How does a small helical protein cover a patch of exposed hydrophobic side chains while accommodating the acidic residues around it? Burying nonpolar surface is generally favorable, but stripping water from a charge has a price. That is the problem posed by this site on PTS glucose transporter subunit IIA, and we approach it with a 74-residue minibinder. Every structure here is predicted, and every verdict on binding is computed from those structures rather than measured.

The target sequence: MGLLDSLFAPSRPEAVAAEGRAGSIYAPATGEVVPLSQVSDPVFSQGMLGEGLAVRPASGVAYAPVSGAVTSVVASKHAVALRAEGGAEVLLHVGVDTVRLHGKGFTCFVDKGDPVTAGDALISFDQDQISGSGLDDTVIVTVTNSGETGPVRIICADSVRAGEPMLEISPRAYAGER

The starting binder: GEEELKENLRKLRDKVIERYGDENARRAFDLFIANPEKADYYSDIIILYLELRFPDSGEFVEELRRIVEEYKSQ

A model of the two together, with the target as the first chain:
Amino acid sequence: MGLLDSLFAPSRPEAVAAEGRAGSIYAPATGEVVPLSQVSDPVFSQGMLGEGLAVRPASGVAYAPVSGAVTSVVASKHAVALRAEGGAEVLLHVGVDTVRLHGKGFTCFVDKGDPVTAGDALISFDQDQISGSGLDDTVIVTVTNSGETGPVRIICADSVRAGEPMLEISPRAYAGER
Amino acid sequence: GEEELKENLRKLRDKVIERYGDENARRAFDLFIANPEKADYYSDIIILYLELRFPDSGEFVEELRRIVEEYKSQ
């Protein structure tokens, strides 16, 4: 990023309040809840990236769904991977096929290795640019190791506010209960 | 060209399957192979997935980047 580009990049939005409990996944955006089965690409809709949920965002910010650390950020800034404090491996992806914008309209406020707190702003995106390109800006959250963490349960209504509890990871089978 | 991309992706997919036995990685590679016009999309997804699920996957991630870069340069 050149000096002139940094002077005009969007500033990082304020964090939203999120309780941040281990085992909970917080809504990454305010808006309508969308089951993964209704997301337009089979990589998400057929659960290939794990269990999860999506949100049709009311505004152009995606917030950290967990507290933990950033494990990777894609070059075009539309997706990040996070490792939660409780061990959940979480993918946050803005839109379907939005890599085609080559980063235009996207600002990511974190880099690999950065700590994050649930509710931190991670990605801002220009909704008009995404929709003007004929693309979908639905914000997708998956737990890629859901087979290891235990079942992922939807605990929210059909709409959410960013930072609201959205998913809960149930502990792996209660083998210690006799 | 496209046929070379698909062949290199099949070879890489097979290495990833042999190393990790991960069905979701296999299916993601198969989607990429079936949709070469979406190379940037599927390569980003596969890279994010591999790095998150398999921290020791760097060799495969770099091979995928090389395959895609070579394809796009032609």

Each round makes a substitution in the best binder so far, which we call the parent sequence.

## Round 1: A28M

Is the A28M variant expected to keep, gain or lose binding to the target? It is predicted to gain, and it becomes the parent sequence.

Alanine at this position in the binder's second helix only grazes target M48. Methionine, long and flexible, reaches target V43, M48 and L49, so the gain plausibly comes from filling space against that hydrophobic cluster. Nearby contacts also rearrange, and the variant comes out ahead despite losing the salt bridge from binder K38 to target D41.

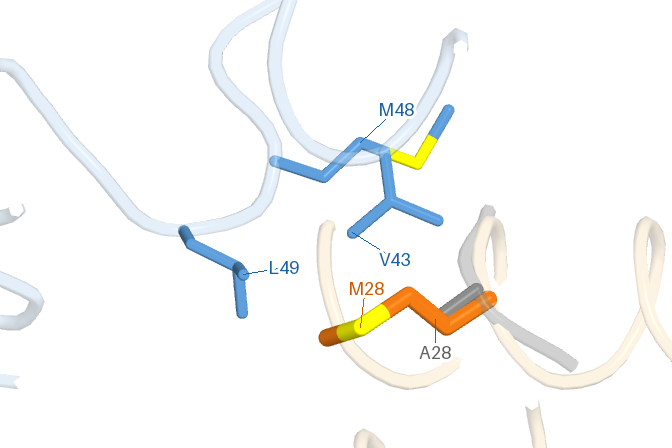
A28M, with the old side chain in gray, the new one in orange, and target V43, M48 and L49 in blue. Only one of the repeated predictions is pictured each time, with dashes for its possible hydrogen bonds; the text follows the consensus of the predictions, so the two can differ.

## Round 2: D40E

Rank D40E against the parent sequence: which binds more strongly? Neither; they look equivalent in the prediction, so D40 stays.

Both acids, in the binder's third helix, rest against target V99. The longer glutamate adds a hydrogen bond to target H102, perhaps to little effect because it merely replaces bonds to water.

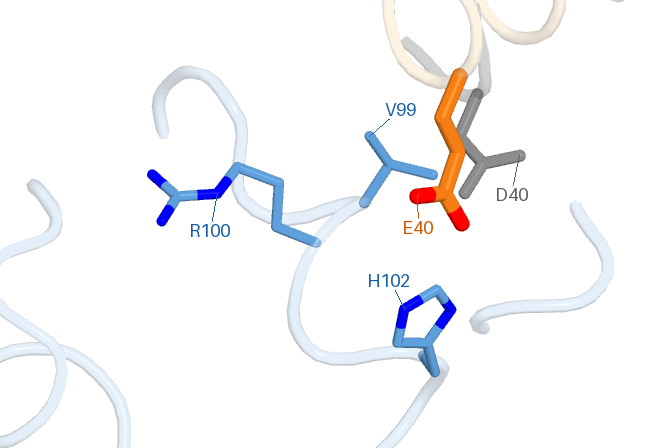
D40E beside target V99, R100 and H102.

## Round 3: R53E

Does R53E leave binding intact? No, it is predicted to impair binding severely, and we keep R53.

This third-helix arginine forms salt bridges with target E89 and E148 and lies against target T144 and N145. Glutamate hydrogen-bonds to T144, but it forfeits the bridges and puts a negative charge near E89. Exchanging attraction for repulsion is the likely cause.

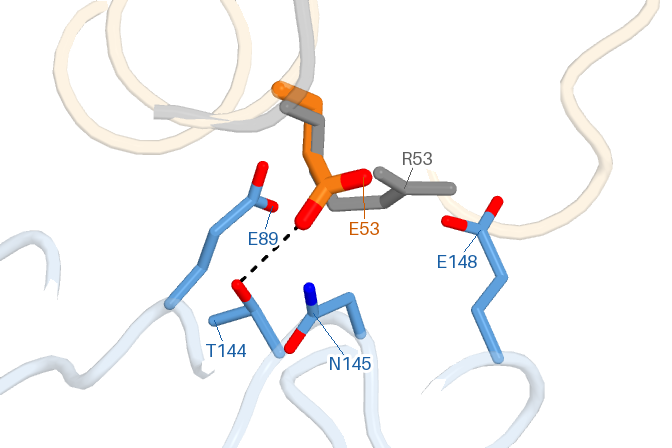
R53E with target E89, T144, N145 and E148.

## Round 4: L31W

Is the L31W variant a weaker or stronger partner for the target? Apparently neither, as modelled, and the parent sequence stands.

Leucine in the binder's second helix touches target P42 and M48. Tryptophan touches the same residues, so its large ring seems to be accommodated without finding a new partner.

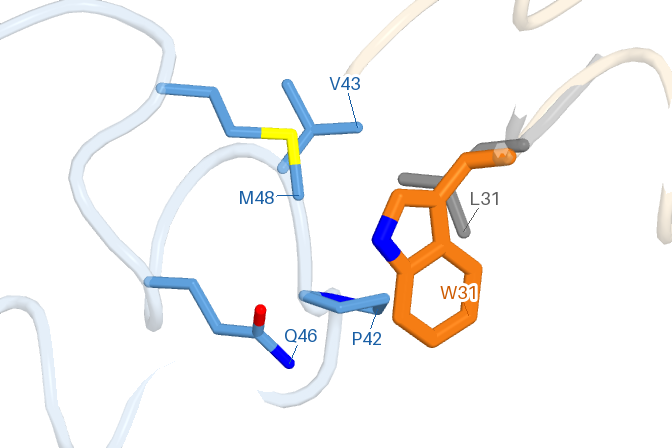
L31W near target P42, V43, Q46 and M48.

## Round 5: E70D

Should we expect E70D to keep, gain or lose binding? The prediction is that it keeps it, and E70 remains.

Neither acid at this position in the binder's fourth helix makes a lasting contact with the target. Shortening the side chain while preserving its charge presumably leaves the interface undisturbed.

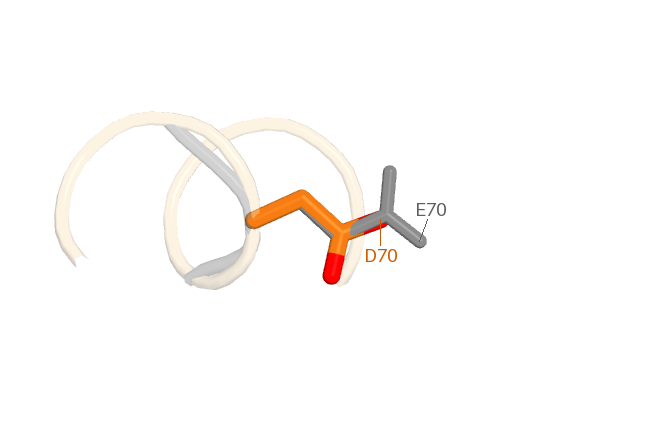
E70D, with no target residue close enough to be drawn.

## Round 6: L52R

Which binds more strongly, L52R or the parent sequence? The parent sequence, by a wide predicted margin, so leucine stays.

From the third helix, L52 nestles among target T71, A81, E89 and T144, while its backbone hydrogen-bonds to target R83. Arginine gains a salt bridge to E89 and hydrogen bonds to T71, T144 and the backbone of target L82. However, the R83 bond disappears, binder Y49 loses T144, and binder R53 loses T144 and N145. The new polar contacts probably cannot repay the cost of crowding a charge into this spot.

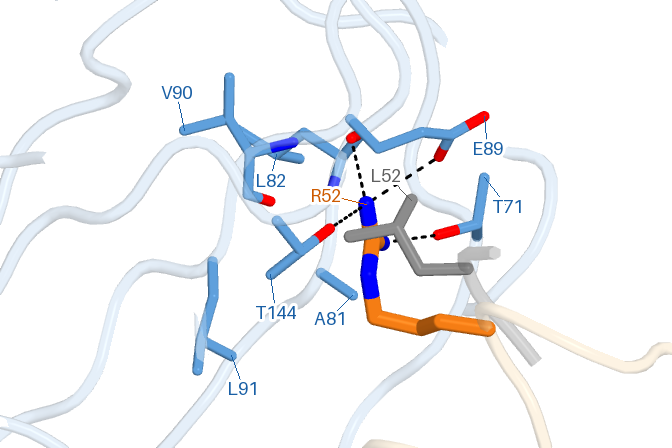
L52R among target T71, A81, L82, E89 and T144.

## Round 7: F54Y

Does binding survive F54Y? Yes, and it is predicted to improve. The parent sequence now carries A28M+F54Y.

The substitution adds a hydroxyl to a ring in the loop after the binder's third helix. Neither residue touches the target consistently, so the contacts do not explain the gain.

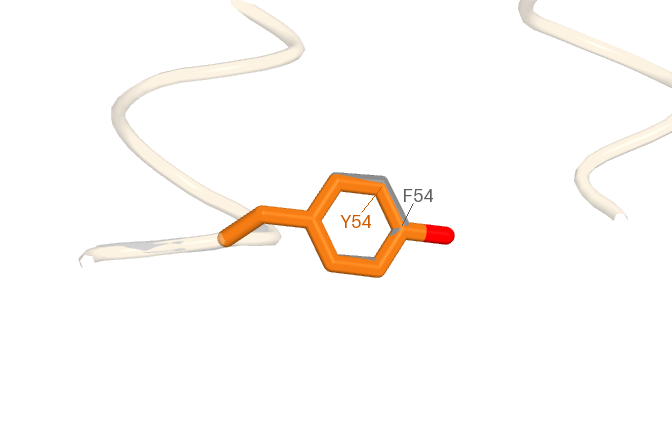
F54Y, with no target residue near enough to be shown.

## Round 8: L31I

Does L31I make a weaker or stronger partner? Neither, according to the prediction, and L31 is retained.

Isoleucine branches closer to the backbone than leucine but meets the same target residues, P42 and M48. Together with tryptophan, it suggests that this position accepts quite different hydrophobic shapes.

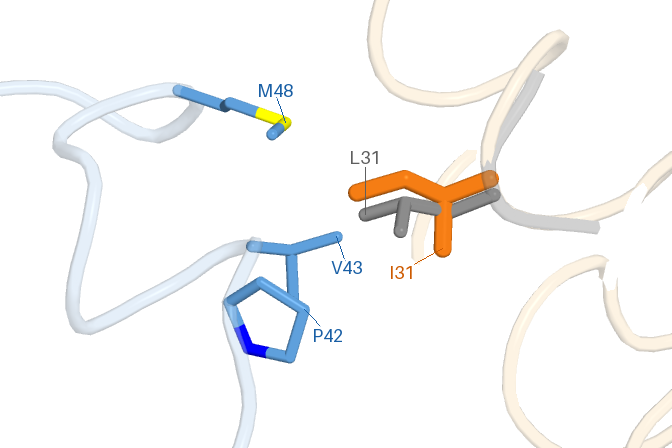
L31I beside target P42, V43 and M48.

## Round 9: L31P

What would you expect of L31P: binding kept, gained or lost? A large loss is predicted, and the parent sequence is unchanged.

Proline gives up leucine's contact with target P42 and only brushes M48. Along the same helix, binder N24 stops resting against M48 and binder R27 loses its hydrogen bond to target Q46. Proline lacks the backbone NH that a helix relies on, so distortion of the second helix is a reasonable inference.

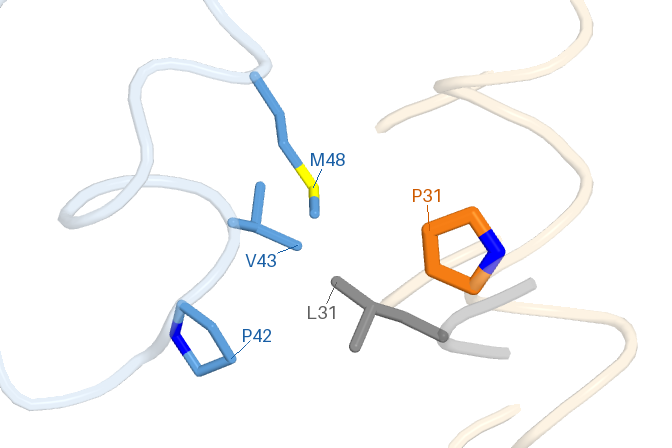
L31P with target P42, V43 and M48.

## Round 10: Y42F

Set Y42F against the parent sequence: which holds the target more tightly? Their computed binding is about equal, so Y42 stays.

This third-helix tyrosine hydrogen-bonds to target D41 and leans on target V43. Phenylalanine, lacking the hydroxyl, loses that bond and scarcely reaches V43. These contacts apparently contribute little on balance.

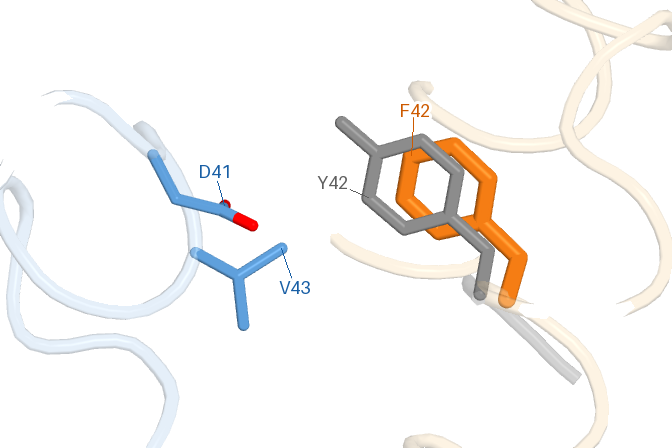
Y42F next to target D41 and V43.

## Round 11: L52K

Does L52K leave binding intact? No, predicted binding falls sharply, and we keep leucine.

Lysine forms a salt bridge with target E89 and a hydrogen bond to T71, but abandons leucine's contacts with target A81, R83, V90 and T144. Binder R53 meanwhile loses its own bridge to E89. The new charge may simply compete for a partner that was already engaged, while sacrificing nonpolar contact.

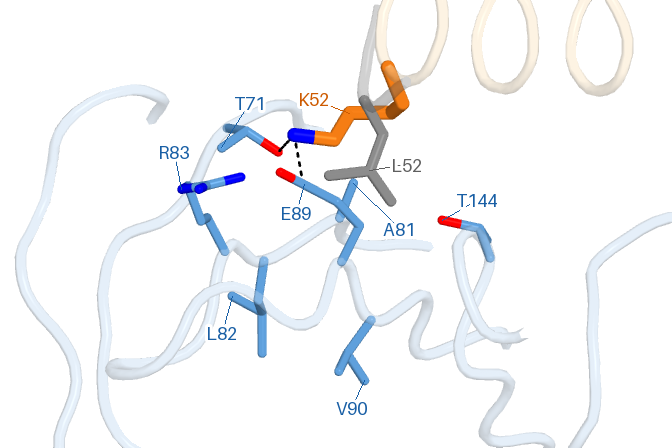
L52K among target T71, A81, R83, E89, V90 and T144.

## Round 12: L52R

With F54Y now in the parent sequence, is L52R a weaker or stronger partner? Far weaker in the prediction, so it is again set aside.

Arginine bonds to target T71, T144 and E89 but loses leucine's fit against A81 and V90. As with lysine, binder R53 loses its bridge to E89, while binder L48 and Y49 part from target S72 and T144, respectively. A long, charged side chain here seems to unsettle its neighbors along the helix.

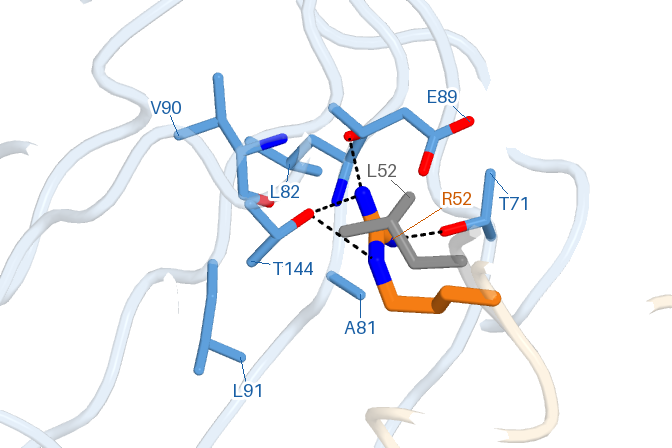
L52R with target T71, A81, E89, V90 and T144.

## Round 13: Y41S

Is Y41S likely to keep, gain or lose binding? It is predicted to gain, and S41 joins the parent sequence.

The binder's tyrosine, early in the third helix, lies against target D41, D97 and V99. Serine replaces those contacts with a hydrogen bond to D97. Binder K38 also gains a salt bridge to D97, and binder L31 reaches target V43. A small polar residue may suit this acidic patch better than a bulky ring, leaving room for the lysine to approach.

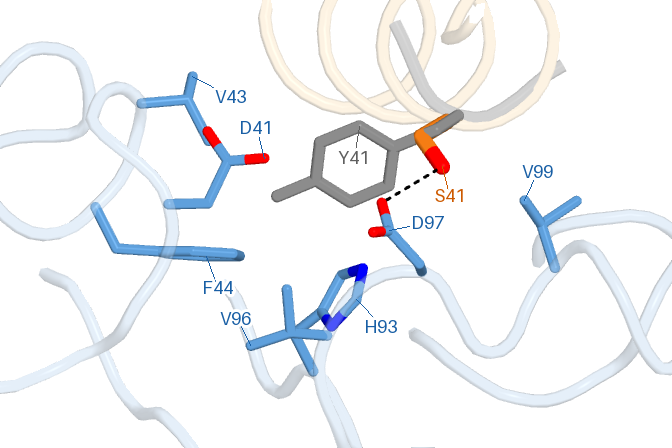
Y41S near target D41, V43, D97 and V99.

## Round 14: Y49L

Rank Y49L and the parent sequence: which is the stronger binder? The parent sequence is predicted to be stronger, so Y49 stays.

From the third helix, both side chains touch target L49 and T144, so the contacts alone do not explain the loss. The broad aromatic ring may cover that surface more fully.

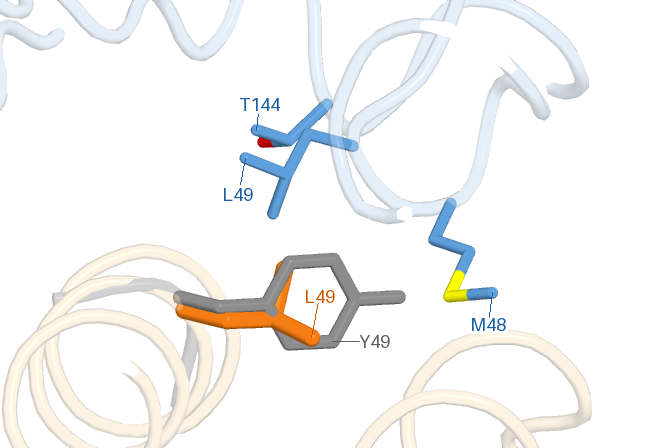
Binder substitution Y49L beside target M48, L49 and T144.

## Round 15: L48F

Does L48F preserve binding? No, it is expected to weaken it, and leucine remains.

Binder L48, also in the third helix, sits against target S72, V74 and L91. Phenylalanine keeps these partners and adds target V73, A79, V80 and A81. Touching more residues need not mean fitting better: the rigid ring may be too bulky to seat comfortably against the target's strands.

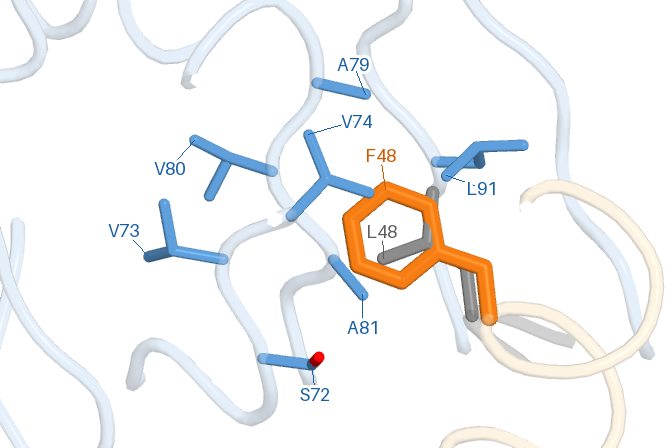
L48F among target S72, V74, A79, A81 and L91.

## What does this target want?

The best design carries A28M+Y41S+F54Y. It is predicted to bind far better than the starting binder, and its interface is modelled with confidence.

Its sequence: GEEELKENLRKLRDKVIERYGDENARRMFDLFIANPEKADSYSDIIILYLELRYPDSGEFVEELRRIVEEYKSQ

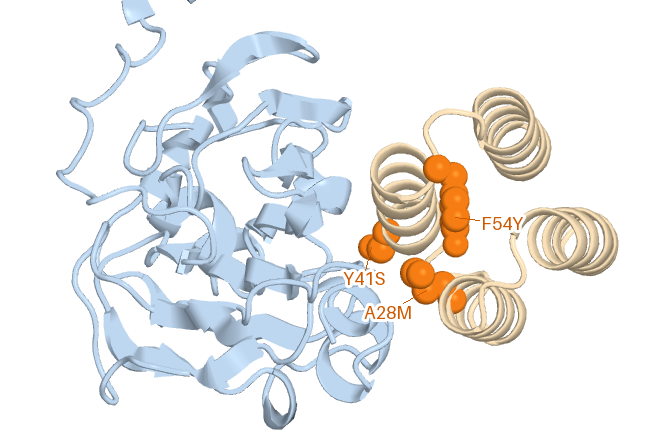
The final complex, with the target in pale blue, the binder in pale orange, and side chains that differ from the start as orange spheres.

The predictions favor a hydrophobic center with well-matched side chains. In the binder's second helix, that means methionine at 28 to reach target V43, M48 and L49, and a hydrophobic residue at 31, where leucine, isoleucine and tryptophan serve about equally. In the third helix, it means leucine at 48 and 52 against the target's strands, with tyrosine at 49.

Around that center, they favor partners for the target's acids: arginine at binder position 53 for E89 and E148, and a small serine at 41, accompanied by binder K38, for D97. Tyrosine is also preferred at 54, for reasons the contacts leave open, while the conservative substitutions tried at 40, 42 and 70 make little difference.

The largest predicted losses warn against proline at binder position 31, a long positive side chain at 52 and a negative charge at 53. Phenylalanine at 48 and leucine at 49 cost less, but the predictions disfavor them too.